The binder covers a surface of short helices and loops on a bacterial bifunctional deaminase-reductase C-terminal domain-containing protein, where aromatic side chains lie among charged ones. All structures and binding effects described here are computed, not measured.

The target sequence is: MASLIYHVAVSLDNFIADQAMMDGNIDSTLFLFEGEHVPDFLSEIQEYDAVLMGAKTYEFGFKFGAKPGEPGYKGIKHYIFSNSMQFESNAEVELVKGDAIEFIKNLKQQENGKLWLCGGGELAGALLAHQLIDQLVLKVNPVMVGEGVPLFGSAKPRLKLELVDMKQYANGVTKPTYNIVYL

The binder, a nanobody, starts as: EVQLVESGGGLVQPGGSLRLSCAASRFTISDYDMYWVRQAPGKGLEWVSEIDKDDGSTKYPDSVKGRFTISRDNAKNTLYLQMNSLRPEDTAVYYCAADYLVNIRFFIPLFFAYRGQGTLVTVSS

The predicted pose of the binder on its target:
């Protein structure tokens, strides 16, 4: 059975994207894309067997010139969950229509490695509600953004977390790893 | 730990030419897809050329196709951008970048970790 790991950058006030990112204005975002946490992230994603994305997370890349069907991360299988997107699945990028929860349940049972939930908040909230997320790896940026995409979207989870690792970077980013304890 | 150092920018008249260089240290450019990316004043990042690590094929957006040529010298560990028929809209800071696991056209901001300070090209009459 595979582990599903929500590995994502987040603000101290629990948003995974600020308004600037949502508008495609990356030069105005408060999120840090430079620093010692970036090489660590790039090394860590090589350990994932697949990446899972909601439509809005995948569409974010189109603002910079990527096209539907292109992978965002090299060497990793992509599953894109959308009922409205149109592109042909290929060896690197699979468009998944229909019931995302049932698909991911089956995927976890058929796999033995690590699955990376990249985003977004609404997909993460839905997966959490079905007890499918096993770990949170949070890149907590030393910023408060006030509004944006909440970490678990419109979900309001009430559960416990067990800290299993903690890293601190010189630029003020911290990276706790939590196991999720379902009540 | 990886360093990319851009050079060769300057002031040039419309229709002129420049050749940019990108010297790499602590990593081997032939192991990666390499890119030139530019940022015009007050605008976001725009890729302007790509060279494939495996077969050396090149890609360009329509805005520069036919005018810009990317190349590399693996023995010198150096990437080049030949820019001909320059226009005022080509005025920008030019960066070289390596495609290290992230498709640069999918998420350009992440590639800031693998670029230098850039070199300014100003095209003005």
């Amino acid at each position: 059975m595979a582990s599903l790991i929500y590995h994502v950058a987040v603000s101290l006030d629990n948003f995974i994207a600020d308004q600037a990112m949502m508008d495609g204005n990356i030069d105005s975002t408060l999120f840090l894309f430079e620093g010692e946490h970036v090489p660590d992230f790039l090394s860590e994603i090589q350990e994932y067997d697949a990446v899972l994305m909601g439509a809005k997370t995948y569409e974010f890349g189109f603002k910079f010139g990527a096209k539907p069907g292109e992978p965002g991360y090299k060497g990793i299988k992509h599953y894109i969950f959308s009922n409205s997107m149109q592109f042909e699945s290929n060896a690197e990028v699979e468009l998944v229509k229909g019931d995302a929860i049932e698909f991911i349940k089956n995927l976890k049972q058929q796999e033995n490695g690590k699955l990376w939930l990249c985003g977004g908040g609404e997909l993460a909230g839905a997966l959490l509600a079905h007890q499918l997320i096993d770990q949170l790896v949070l890149k907590v940026n030393p910023v408060m953004v006030g509004e944006g995409v909440p970490l678990f979207g419109s979900a309001k989870p009430r559960l416990k977390l067990e800290l299993v690792d903690m890293k601190q970077y010189a630029n003020g980013v911290t990276k706790p790893t939590y196991n999720i304890v379902y009540l | 730990e990886v360093q990319l150092v851009e050079s060769g920018g300057g002031l040039v008249q419309p229709g002129g030419s420049l050749r940019l260089s990108c010297a790499a240290s602590r990593f081997t450019i032939s192991d990666y897809d390499m890119y030139w990316v530019r940022q015009a004043p007050g605008k976001g990042l725009e890729w302007v050329s790509e060279i494939d690590k495996d077969d050396g094929s090149t890609k360009y957006p329509d805005s520069v196709k036919g005018r810009f040529t990317i190349s590399r010298d693996n023995a010198k560990n150096t990437l080049y951008l030949q820019m001909n028929s320059l226009r005022p809209e080509d005025t920008a800071v030019y960066y070289c970048a390596a495609d290290y696991l992230v498709n640069i056209r999918f998420f350009i901001p992440l590639f800031f970790a693998y670029r230098g300070q850039g070199t300014l090209v100003t095209v003005s009459s």

Numbering runs sequentially along each chain, without an antibody scheme. CDR1 to CDR3 are the binder's variable loops. Each variant is made from the incumbent, the best design so far.

Does I108L, in CDR3, reduce binding to the target? No, predicted binding holds, and the starting design stays the incumbent. The change only moves the branch point of a hydrophobic side chain. Neither design can be placed reliably on the target, so there are no contacts to compare.

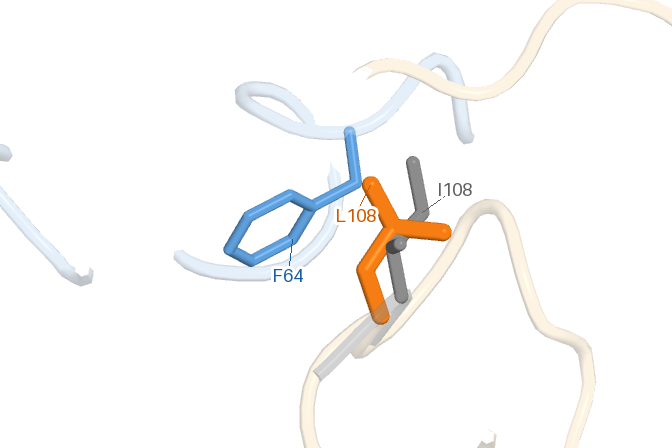
I108L is shown with target F64, with the old side chain gray, the new one orange and the target residue blue. These views use one predicted model apiece and draw its polar contacts as dashes; only those that persist from model to model count as bonds in the text.

If D99W, R105I and I108L were made in CDR3, would binding suffer? Yes, it is predicted to suffer, and the changes are dropped. Charged side chains give way to hydrophobic ones, but no dependable binding mode emerges to explain the decline.

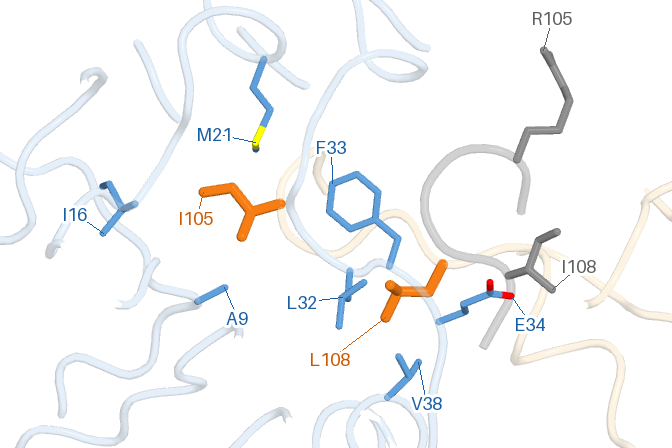
R105I and I108L appear with target A9, I16, M21, L32, F33, E34 and V38, the old binder overlaid on the new pose.

How would R105I and Y114I, both in CDR3, change the binder's engagement with the target? They weaken modelled engagement and are discarded. Isoleucine replaces a positive charge and an aromatic ring, though with placement still uncertain, neither loss can be blamed.

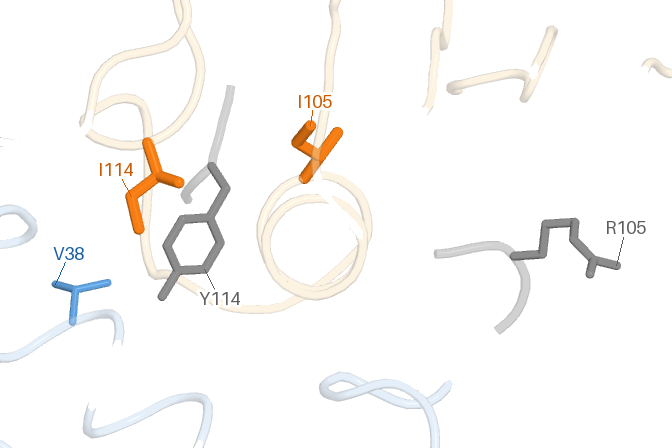
R105I and Y114I appear with target V38, the old binder overlaid on the new pose.

Could you check whether D33S in CDR1, with F107M and L110R in CDR3, gives the target a stronger partner than the incumbent? No, the predicted partner is weaker and is not kept. The variant loses an acid and a ring and gains a positive charge, but offers no trustworthy contacts to interpret.

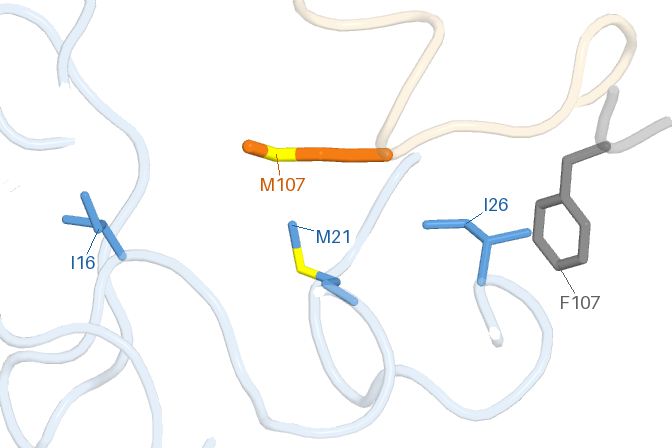
F107M appears with target I16, M21 and I26, the old binder overlaid on the new pose.

Are L101G and F106H, in CDR3, likely to strengthen binding? No, they are predicted to weaken it, so the starting design remains. Both remove hydrophobic surface from the loop, but the binder's position is too uncertain to reveal a cause.

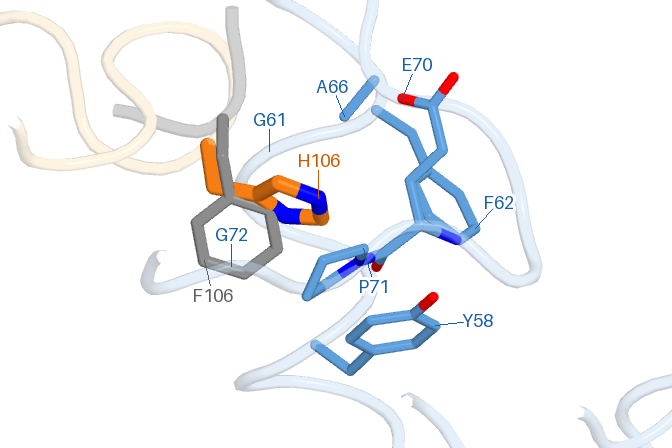
F106H is shown with target Y58, G61, F62, A66, E70, P71 and G72.

Do D99W and R105W, in CDR3, reduce binding? Yes, they reduce computed binding and are set aside. Trading these charges for bulky rings leaves the binder without a settled position, which suggests that added hydrophobicity is not enough here.

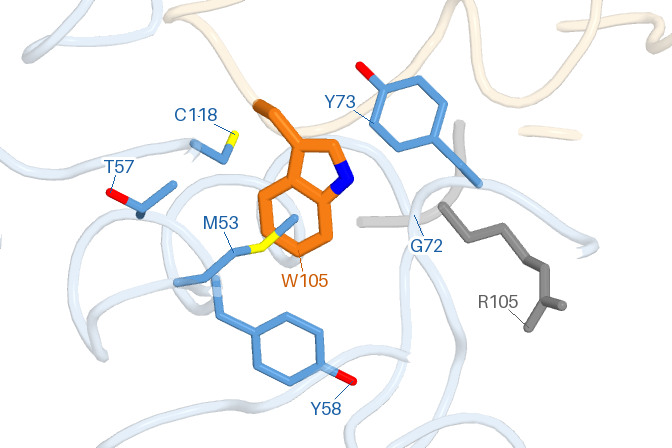
R105W appears with target M53, T57, Y58, G72, Y73 and C118, the old binder overlaid on the new pose.

If D99N and L101G were made in CDR3, would binding suffer? No, predicted binding improves, and this variant becomes the incumbent. The binder now has a credible position, with its G101 forming a backbone-to-backbone hydrogen bond to target K74 and its N99 grazing target L42. Glycine may let the loop bend into that bond. Yet L101G also appears in a weaker variant alongside F106H, so the accompanying change seems to matter.

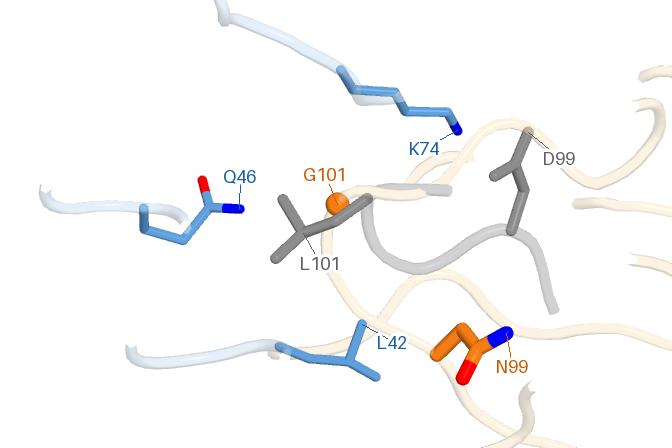
L101G and D99N are shown with target L42, Q46 and K74.

How would F111W, in CDR3, change engagement? It leaves predicted engagement about the same, and the incumbent stands. Phenylalanine rests against target F33, V38 and F41, whereas the larger tryptophan keeps only F33. A new hydrogen bond from binder N103 to target E70 may offset the lost packing.

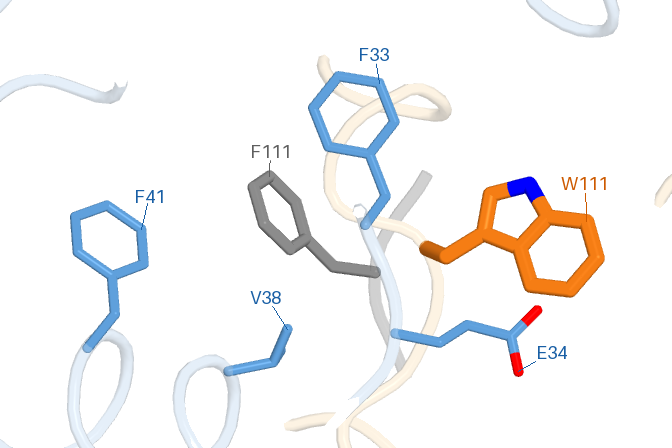
F111W is shown with target F33, E34, V38 and F41.

Do V102I, F107H and I108Q, all in CDR3, give the target a stronger partner? Yes, a stronger one by prediction, and all are carried forward. Binder I102 lies against target Y73, as the valine does. H107 keeps the ring contact with Y73 and replaces packing against target G72 with a hydrogen bond to its backbone. Q108 retains target F64 and also reaches I26.

Meanwhile, binder P109 loses target I26 and F64, and binder L110 loses F60. Histidine offers a side-chain bond that phenylalanine cannot make, a plausible benefit, but no single change can take the credit.

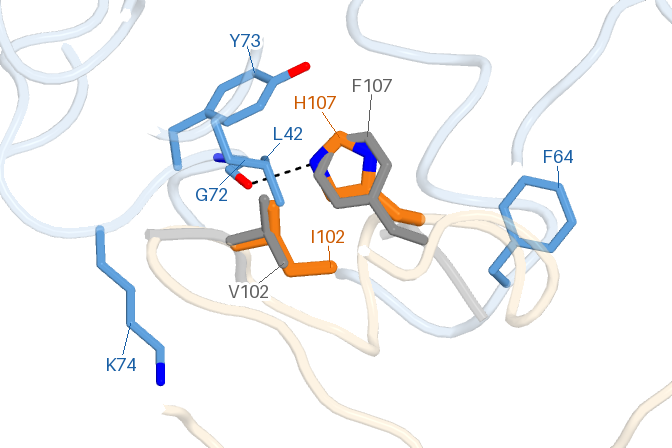
V102I and F107H are shown with target L42, F64, G72, Y73 and K74.

Is D52R in CDR2, with N103K and F106H in CDR3, likely to strengthen binding? No, predicted binding is far weaker, and the variant is rejected. In the incumbent, D52 forms a salt bridge with target K74, N103 hydrogen-bonds to the backbone of target P71 and G72, and F106 nestles among target Y58, G61, A66 and G72. The variant no longer docks convincingly. Charge reversal beside K74 probably causes repulsion, though disturbed hydrogen bonds or poorer hydrophobic packing could matter as much.

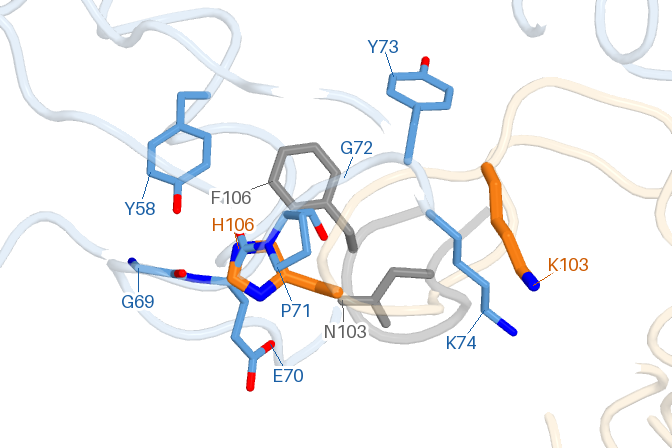
F106H and N103K appear with target Y58 and G69 through K74, the variant overlaid on the earlier design's pose.

Does N99S, in CDR3, reduce binding? No, it increases predicted binding, and serine joins the incumbent. Both side chains only brush target L42, so the contacts do not explain the gain. The smaller residue may suit the loop's own shape better.

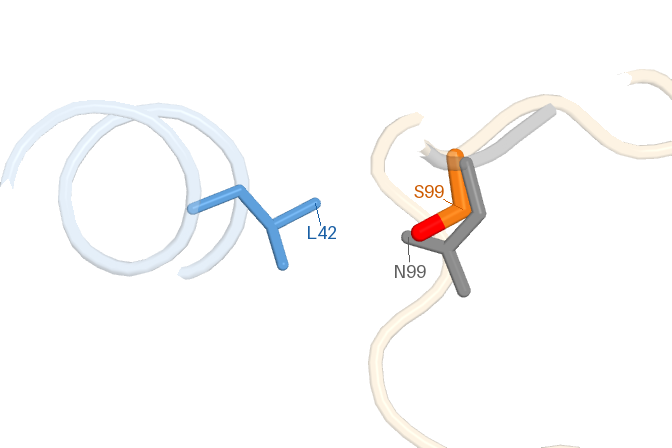
N99S is shown with target L42.

If F111W and F112L were made in CDR3, would binding suffer? No, it is expected to improve, and both are kept. W111 adds target V38 to the phenylalanine's contacts with F33 and F41. Where F112 merely skims target F33 and V38, L112 forms a backbone-to-backbone hydrogen bond with F33 and leans on E34. Binder Y100 gains a hydrogen bond to the backbone of target P39, and binder P109 takes over from L110 against target I26 and F33.

Since F111W alone is neutral in an earlier incumbent, the smaller neighbor may give tryptophan room, although F112L is not tested separately.

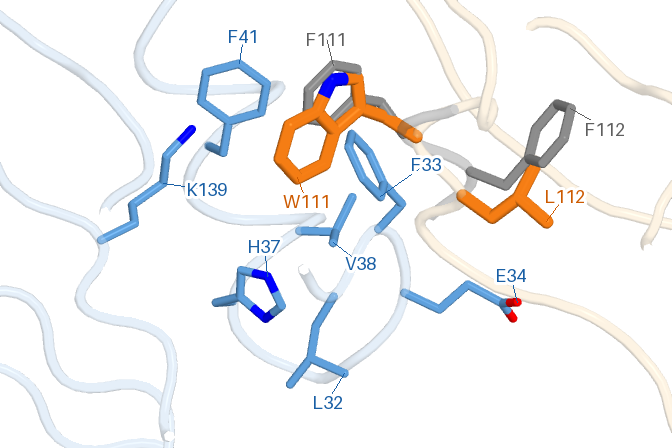
F111W and F112L are shown with target L32, F33, E34, H37, V38, F41 and K139.

How would P109L, in CDR3, change engagement? It weakens computed engagement, so proline stays. Proline sits against target I26 and F33, while leucine finds no lasting contact. Binder L110 picks up F33, but binder R105 loses its packing with target G65 and its backbone bond to A66, and binder L112 loses its backbone bond to F33. Proline's rigid ring probably holds the surrounding loop in shape.

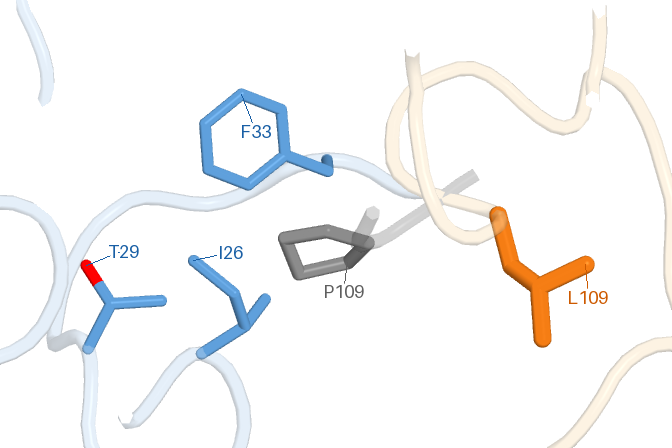
P109L is shown with target I26, T29 and F33.

Do Y100F, W111F and L112F, in CDR3, give the target a stronger partner? No, the modelled partner is weaker, and the incumbent is unchanged. Lacking tyrosine's hydroxyl, F100 still touches target L42 and S43 but loses Q46 and the hydrogen bonds to the backbone of P39 and S43. F111 gives up target V38 while taking over the backbone bond to F33, and F112 makes only glancing contact. Binder L110 replaces P109 against F33. The missing hydroxyl is a plausible cost, but it cannot be separated from the reversions.

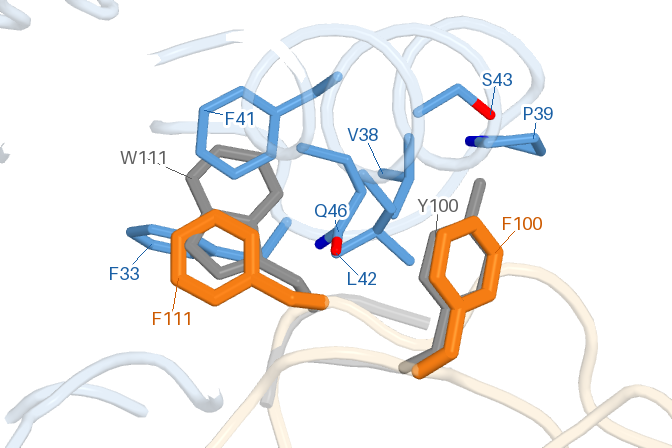
W111F and Y100F are shown with target F33, V38, P39, F41, L42, S43 and Q46.

Is A113T, in CDR3, likely to strengthen binding? No, it is predicted to weaken it, and alanine is retained. Either residue touches target P39, but with threonine, binder Y100 loses its hydrogen bond to that proline's backbone and binder Y114 loses its packing there. The branched side chain may push its neighbors off the helix.

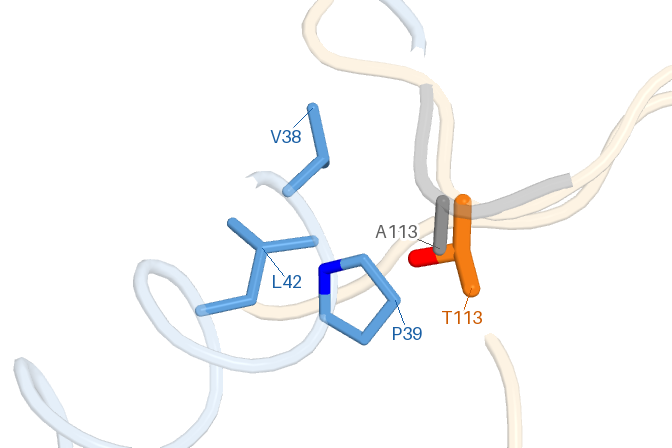
A113T is shown with target V38, P39 and L42.

Do G101K and L112Y, in CDR3, reduce binding? Yes, they reduce predicted binding, and neither is kept. The backbone bonds to target K74 and F33 survive. K101 adds contact with target Q46, and Y112 shifts its packing from target E34 to F33 and F41. However, binder Y100 loses its hydrogen bonds to target P39 and S43, along with its packing against S43. The larger side chains appear to gain contacts at Y100's expense.

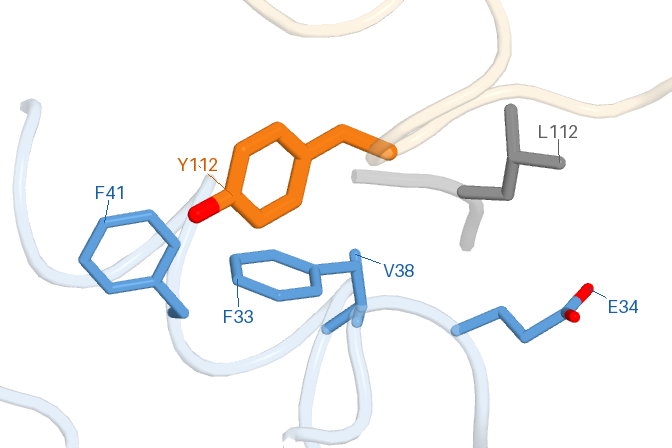
L112Y is shown with target F33, E34, V38 and F41.

The best design overall carries D99S, L101G, V102I, F107H, I108Q, F111W and F112L. It is predicted to bind far better than the start, with moderate confidence in the modelled interface.

Its sequence is: EVQLVESGGGLVQPGGSLRLSCAASRFTISDYDMYWVRQAPGKGLEWVSEIDKDDGSTKYPDSVKGRFTISRDNAKNTLYLQMNSLRPEDTAVYYCAASYGINIRFHQPLWLAYRGQGTLVTVSS

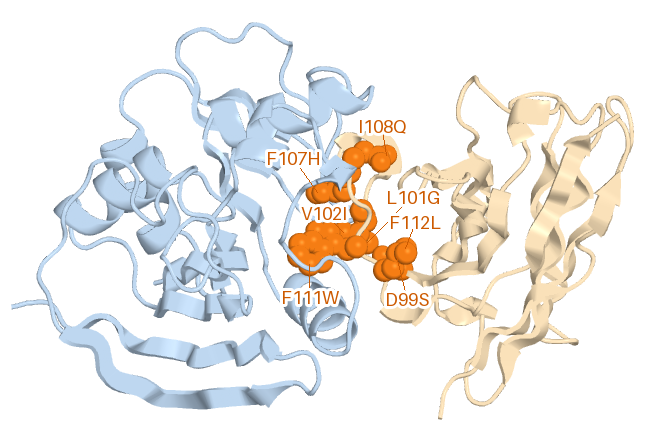
The final complex shows the target in pale blue and the binder in pale orange, with side chains that differ from the start as orange spheres.

For this target, the predictions favor a CDR3 that combines aromatic packing with hydrogen bonds to exposed backbone. On one side, binder Y100 offers a hydroxyl to the helix bearing P39 and S43, while W111 covers target F33, V38 and F41 beside the slimmer L112. On the other, binder N103 and H107 supply polar groups to the target's P71 and G72 backbone, with hydrophobic I102 against Y73, F106 against Y58, and Q108 reaching F64. Charges complement this core: binder D33, E50 and D52 pair with target K74, binder R105 with E70, and framework R115 with E34.

The predictions also favor small binder residues at 99, 101 and 113 and proline at 109, apparently to preserve the loop's fit. They caution against positive charge near target K74, indiscriminate swaps of charged residues for hydrophobic ones, and added bulk that disturbs the hydrogen bonds of binder Y100.